# Reshaping a minibinder for a DUF6985 domain-containing protein

The starting design is a helical minibinder of 63 residues. It rests against its target, a DUF6985 domain-containing protein from Paenibacillus, using helix 2, helix 3 and the loop between them.

Target sequence: MEFDLTWLGTFEISIFGIRKNVILSISGSEEGDFTNDQIEAYSNFLKEKQRFITEAEDGLYSYYQSVCMDYRERFGKGTDDALAPLISDKSQFGDLVSLTHVVIRMFPRNKRIVGLLFDSRWETSLGVAVKFKNENLSEVGFQDIVLYSLLR

Starting design: MTPLEKRVARIAKRLGGDEEVREMLEALRELAERHPNIDEDLSDEELAEDLLLYIGARRSREQ

Backbone model:
């Protein structure tokens, strides 16, 4: 448990029309080696970065539209427009989320997982993430989905 | 209790006893309530690591 090594780097991503320097986080073994799956996931992400970003933008927008009304109801009048505004276009989304990390975790059983972690205006407790599995968008939801191996 | 919950209870009992059982089961149930796709094909060590990580993260948010 104490021997999970994390390599940190930064790189620049433009997402929702905003240039961000984000943290790349890759968990390594205690020997310092990445698995072949992690190397492949990293290589594929770099090779197709624009596609990953475009799919994340589309997926996150669709997710927000699916949860927005529930969040607005929970926040109530007077707060809902500030934290979960109604929007009609992806261009309005840049102020609602901030990409902070790209994570490539060591998931033991045959998975290439890349997660994009966002701060969001509407979900500050559990956060928001976009999960790619084997280079395909798999899920958008709470950051849980990229943090725990028991979640597929 | 489900088979997965019984498995977690056994793991937690070995790790710390009744309080650990309660806390790890609560973690599992919170995750299962939020997420329909629980992968049960994990080793006991992997499952414990996830649930302990979750408990630690939850405690940090509550500080």
């Amino acid at each position: 448990m104490e021997f999970d090594l994390t390599w940190l780097g930064t790189f620049e991503i433009s997402i929702f029309g905003i240039r961000k320097n984000v943290i790349l986080s890759i968990s390594g073994s205690e020997e310092g080696d990445f698995t072949n799956d992690q190397i492949e996931a990293y290589s594929n992400f770099l090779k197709e970065k624009q596609r990953f970003i475009t799919e994340a933008e589309d997926g996150l927008y669709s997710y927000y539209q699916s949860v927005c009304m529930d969040y607005r109801e929970r926040f109530g009048k007077g707060t809902d427009d500030a934290l979960a505004p109604l929007i009609s276009d992806k261009s309005q989304f840049g102020d609602l989320v901030s990409l902070t990390h790209v994570v490539i975790r060591m998931f033991p059983r045959n998975k290439r997982i890349v997660g994009l972690l966002f701060d969001s205006r509407w979900e500050t407790s559990l956060g928001v993430a976009v999960k790619f599995k084997n280079e395909n968008l798999s899920e958008v939801g709470f950051q849980d989905i990229v943090l725990y191996s028991l979640l597929r | 209790m489900t088979p997965l919950e019984k498995r977690v209870a056994r793991i937690a009992k070995r790790l710390g006893g009744d309080e650990e059982v309660r806390e790890m089961l609560e973690a599992l149930r919170e995750l299962a309530e939020r997420h329909p796709n629980i992968d049960e094909d994990l080793s006991d060590e992997e499952l414990a690591e996830d649930l302990l990580l979750y408990i630690g993260a939850r405690r940090s948010r509550e500080q």

Most contacts gather around target D144 and the tail from target Y148 to R152, with further salt bridges to target R109. All structures and binding effects here are computed predictions, not measurements.

Each round mutates the current lead, the best design so far. Mutated residues belong to the binder, and the partners they touch belong to the target.

## Round 1: R34→Q and E46→A

R34 forms a salt bridge with target D144 and touches L126 and F142, while E46 pairs with target R109. How do these mutations change predicted affinity?

Prediction: They probably lower it sharply. No reliable binding pose emerges, perhaps because both charge pairs disappear.

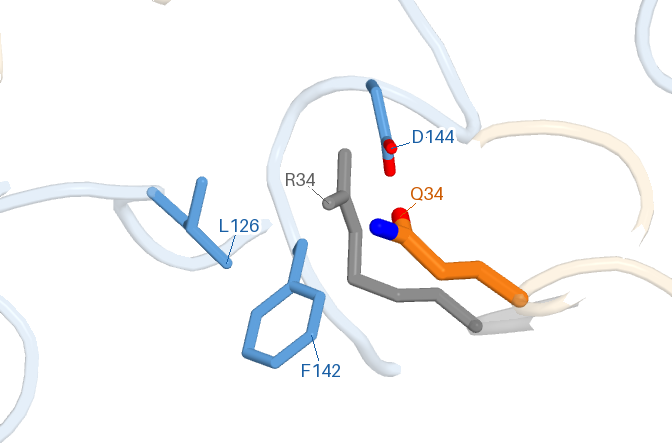
R34→Q near target L126, F142 and D144, with the old side chain gray, the new one orange and target residues blue. These views use one predicted model apiece and draw its polar contacts as dashes; the text follows the consensus of the predictions, so the two can differ.

## Round 2: D39→V and E46→V

Both acids pair with target R109, and D39 also with R152. Would the double valine variant be expected to bind less well than the current lead?

Prediction: No, about as well, and the lead stays. V39 keeps a backbone hydrogen bond to target L150, while V46 grazes S149. These salt bridges seem dispensable, casting suspicion on R34→Q in round 1.

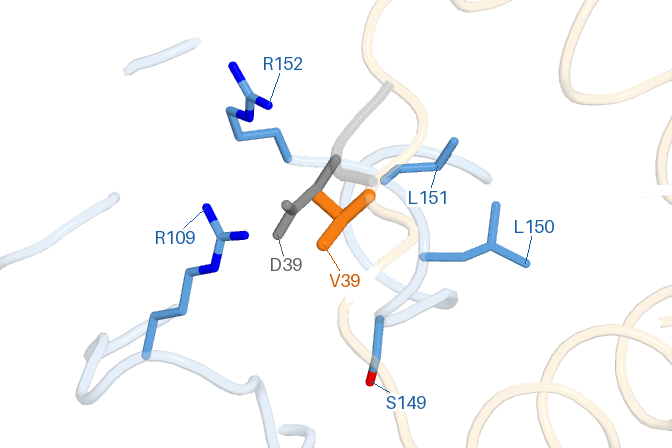
D39→V near target R109, L150 and R152.

## Round 3: L31→I and Y54→F

Both residues lean on target Y148, and L31 also meets D144 and L150. Is this pair an upgrade?

Prediction: No, a large downgrade. The binder has no dependable placement, so contacts cannot show whether the altered branching or the missing hydroxyl matters.

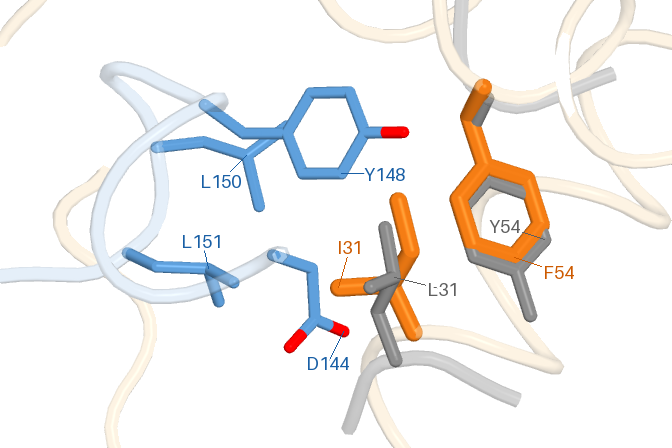
L31→I and Y54→F near target D144, Y148 and L150.

## Round 4: L15→Q and A57→M

L15 has no lasting target contact, and A57 only brushes target Y148. Does this variant lose or gain predicted affinity?

Prediction: It gains, and both mutations carry forward. Neither new side chain adds a firm contact, leaving the cause unclear. Elsewhere, binder R61 gains a hydrogen bond to target S125.

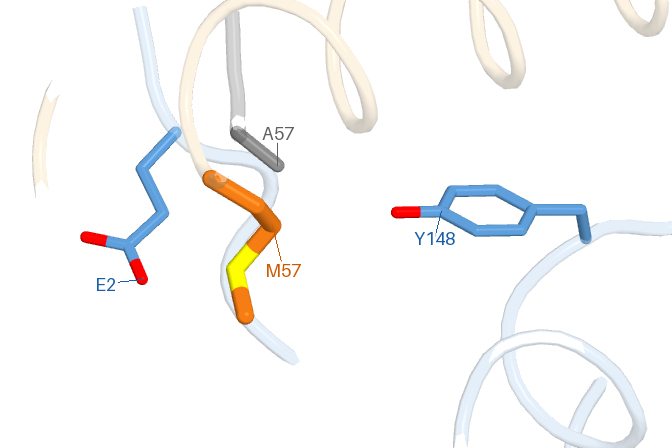
A57→M near target E2 and Y148.

## Round 5: H35→N and N37→D

H35 hydrogen-bonds to target D144 and lies against it and L151, while N37 skims L150. True or false: these loop mutations would cost predicted binding.

Prediction: True, much is lost. N35 keeps the hydrogen bond but stops packing against target D144, and D37 makes only glancing contacts. The histidine ring may fit better, or the added charge may be unwelcome.

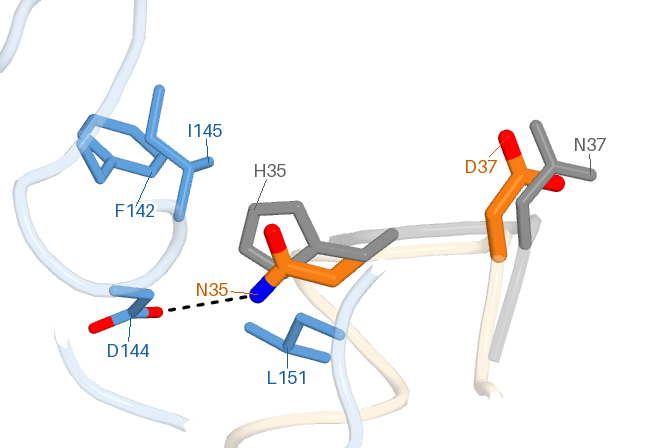
H35→N and N37→D near target D144 and L151.

## Round 6: D39→N and D50→T

D39 pairs with target R152. On helix 3, D50 hydrogen-bonds to the target backbone at S149 and L150. Would neutralizing both be a step backward?

Prediction: No, a step forward, and both join the lead. The pose shifts: N39 bonds to the backbone of target S149, while T50 bonds to R105 and touches L147 and L150. Binder E45 and E46 now reach target F107. The new seating may explain the gain.

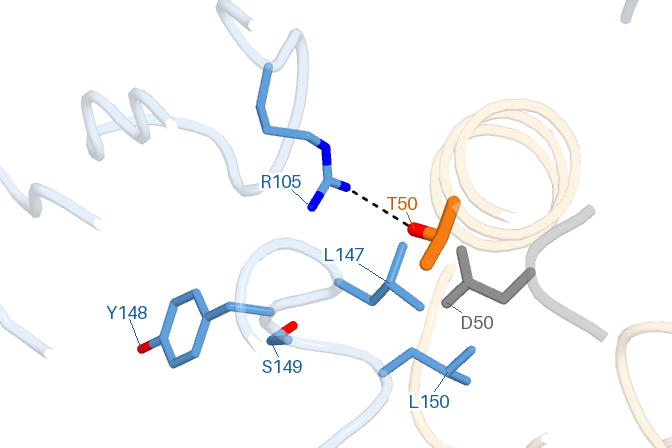
D50→T near target R105, L147 and L150.

## Round 7: Q15→A and R34→Y

Q15 now contacts target M1 and E2, and R34 still pairs with D144. What do these mutations do to predicted affinity?

Prediction: They probably lower it greatly. A15 touches target M1 without the former hydrogen bond, and Y34 merely grazes Y148. Losing the salt bridge is a plausible cause, as in round 1.

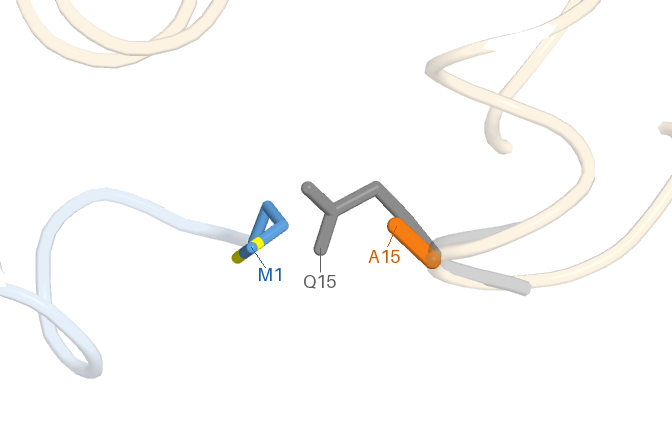
Q15→A near target M1, with the old binder overlaid on the new pose.

## Round 8: Y54→R

Y54 rests on target L147. Would arginine here be expected to bind less well?

Prediction: Yes, far less well. R54 pairs with target D144, but the pose moves and binder L31, H35 and I38 lose contacts with target leucines. The new salt bridge apparently cannot repay the lost hydrophobic packing.

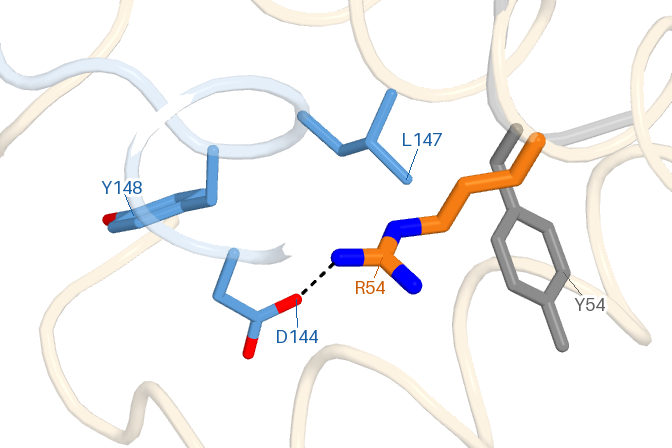
Y54→R near target D144, L147 and Y148, with the old binder overlaid on the new pose.

## Round 9: E45→W and E46→Q

Both glutamates touch target F107. E45 also pairs with target R109, and E46 hydrogen-bonds to S149. Is replacing them an upgrade?

Prediction: No, a downgrade. W45 spreads over target F3, S29, E30 and M106, while Q46 keeps only F107. The added bulk seems a poor trade for the lost polar bonds.

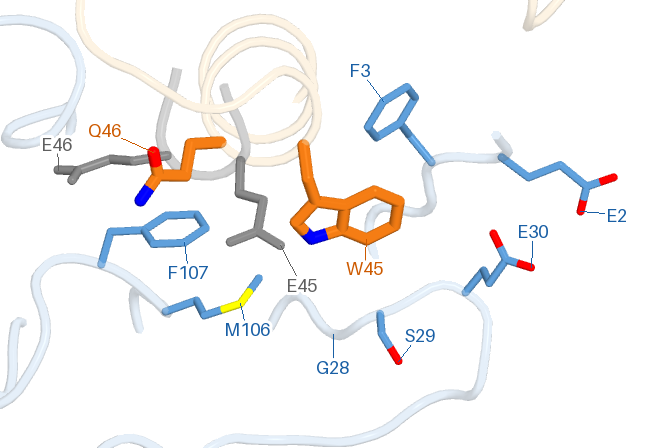
E45→W and E46→Q near target F3, M106 and F107.

## Round 10: L42→V

Loop residue L42 lies against target L150. Is predicted affinity lost or gained with valine?

Prediction: It is gained, and V42 enters the lead. Valine keeps the contact, and binder L47 now meets target L150 too. The shorter side chain may let its neighbors close around that leucine.

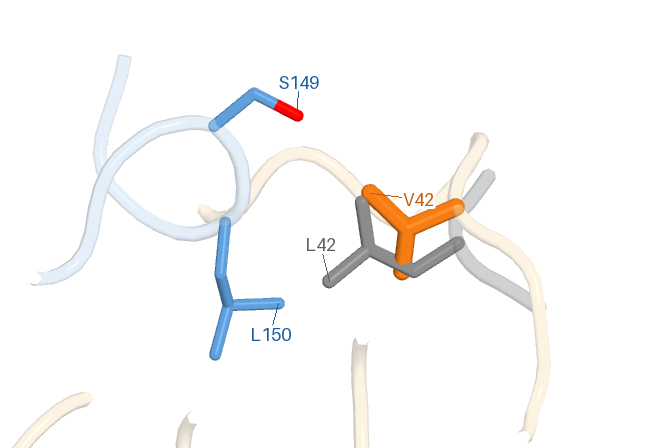
L42→V near target S149 and L150.

## Round 11: E46→F and M57→I

E46 hydrogen-bonds to target S149, and M57 now nestles among target F3, L117, Q143, V146 and L147. True or false: this pair would weaken predicted binding.

Prediction: True, severely. F46 touches target R105, F107 and P108 but cannot make glutamate's hydrogen bonds, and I57 reaches only L117. Binder N39 also releases the target's tail. Either mutation could be responsible.

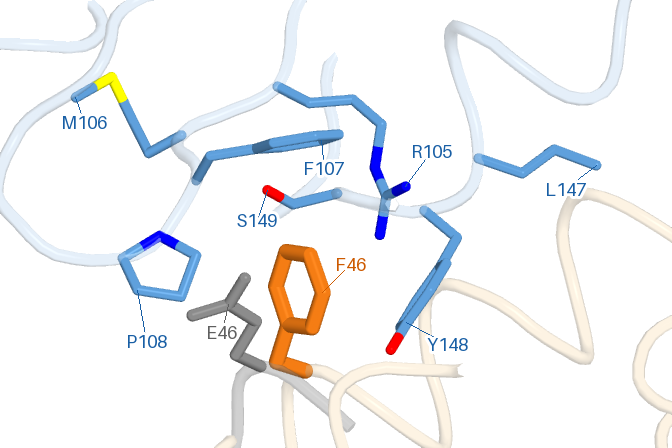
E46→F near target R105, F107, P108 and S149.

## Round 12: L31→V and S43→I

L31 sits against target L147, while S43 skims F107. Would these mutations be a step backward?

Prediction: Yes, modelled binding worsens. V31 meets target L151 instead, I43 brushes P108, and binder E49 loses its bonds to the target backbone. Together with round 3, this hints that position 31 prefers leucine's shape.

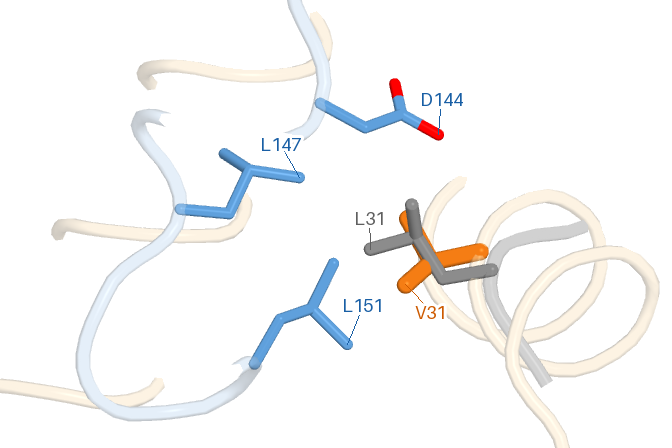
L31→V near target D144, L147 and L151.

## Round 13: E45→Q and E49→R

E45 touches target F107. E49 pairs with target R105 and hydrogen-bonds to S27 and the backbone of M106 and F107. How does predicted affinity respond to these mutations?

Prediction: It probably falls steeply. No trustworthy pose is found. Placing a positive charge beside target R105 is the likelier culprit, though it is not tested alone.

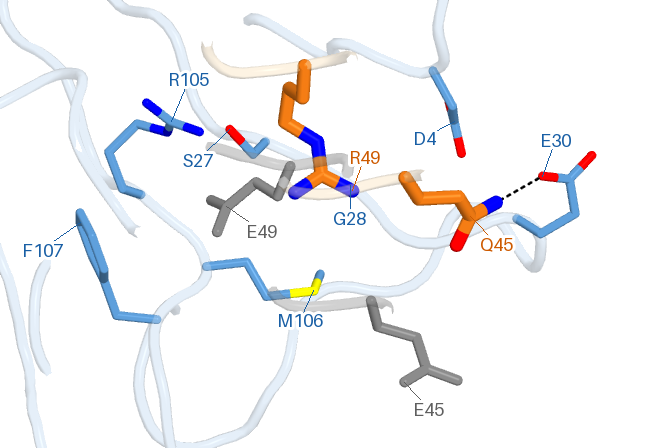
E45→Q and E49→R near target S27, R105 and F107.

## Round 14: V42→F and L52→V

V42 contacts target L150, and L52 scarcely reaches D4. Would this variant be expected to bind less well than the current lead?

Prediction: Yes, much less well. F42 still meets target L150 and V52 settles against D4, but binder N39 and E46 lose their bonds to the backbone of target S149. The large ring may crowd the loop, consistent with round 10.

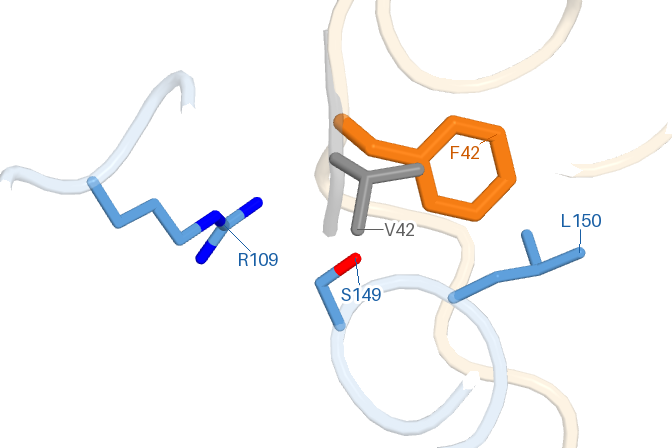
V42→F near target R109, S149 and L150.

## Round 15: L51→F and L53→Q

L51 grazes target L150, while L53 lies among F3, V103, R105 and L147. Do these mutations upgrade the current lead?

Prediction: No, they are a major downgrade. The complex has no convincing pose. Polar glutamine may suit that largely hydrophobic patch poorly, or phenylalanine may disturb the binder's own packing.

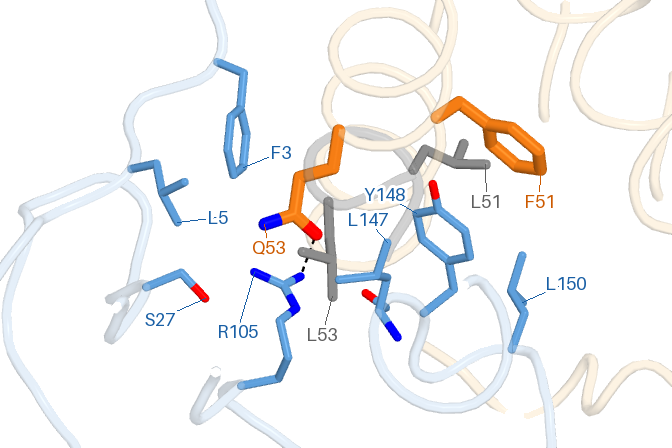
L51→F and L53→Q near target F3, R105, L147 and L150.

## Round 16: R34→Y and M57→Y

R34 pairs with target D144, and M57 occupies the patch around F3, L117 and V146. Do two tyrosines lose or gain predicted affinity?

Prediction: They lose a great deal. The pose shifts, and Y34 touches target L126 with no salt bridge. Y57 bonds to target Q143 but leaves F3 and V146. Since R34→Y also features in round 7, Y57 cannot be singled out.

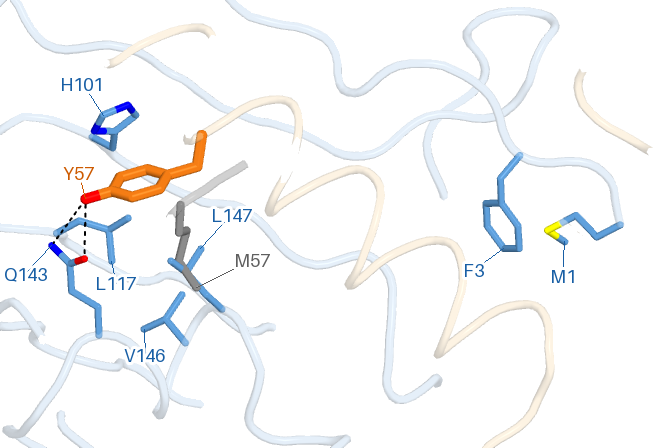
M57→Y near target H101, L117, Q143 and L147.

## Round 17: R61→Y

R61 hydrogen-bonds to target Q143 and the S125 backbone, and touches L126. True or false: tyrosine would sacrifice some predicted binding.

Prediction: True, some is lost. Y61 holds target Q143 but gives up S125 and L126. Arginine's long, flexible side chain seems better able to span both sites.

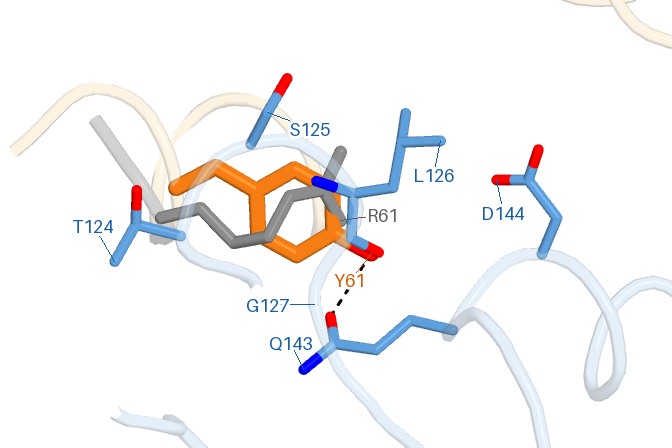
R61→Y near target S125, L126 and Q143.

## Round 18: T50→A and Y54→F

T50 hydrogen-bonds to target R105, and both residues touch L147. Would these mutations set the binder back?

Prediction: No, it roughly stands still, and the lead is unchanged. Both new residues keep their contacts with target leucines, so neither hydroxyl seems essential. This points toward L31→I in round 3, although the pose has changed since then.

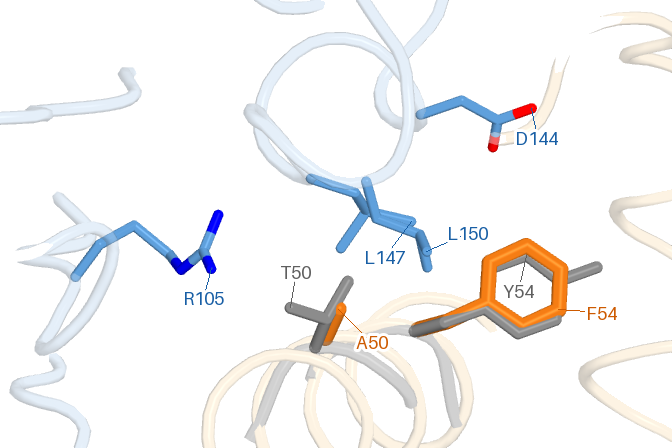
T50→A and Y54→F near target R105, L147 and L150.

## The final design

The best design is the lead from round 10, carrying L15→Q, D39→N, L42→V, D50→T and A57→M. It is predicted to bind far better than the start, with a confidently modelled interface.

Final design: MTPLEKRVARIAKRQGGDEEVREMLEALRELAERHPNINEDVSDEELAETLLLYIGMRRSREQ

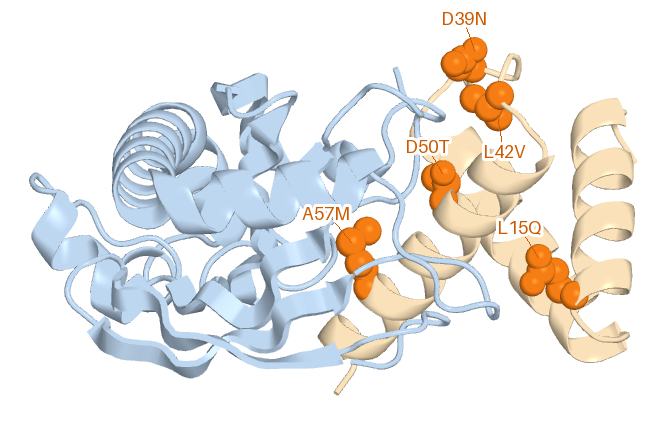
The final complex, with the target pale blue, the binder pale orange and side chains that differ from the start as orange spheres.

## What this target wants

The predictions favor a hydrophobic center, with binder L31, T50, L53, Y54 and M57 surrounding target L147, and binder L53 and M57 extending to target F3. Leucine appears to suit positions 31 and 53, a small neutral residue 50, an aromatic ring 54 and flexible methionine 57. Nearby, binder I38, L47 and a compact V42 gather around target L150.

Around that center, they favor matched polar groups. Binder R34 and H35 hold target D144, binder N39 and E46 bond to target S149, binder E49 pairs with target R105, and binder R61 spans target S125 and Q143.

Single mutations argue against arginine at 54 and tyrosine at 61. Paired mutations suggest, less firmly, avoiding loss of R34 or H35, β-branching at 31 or 57, bulk at 42, positive charge at 49 and polarity at 53. In the final pose, the predictions also favor keeping glutamate at 46.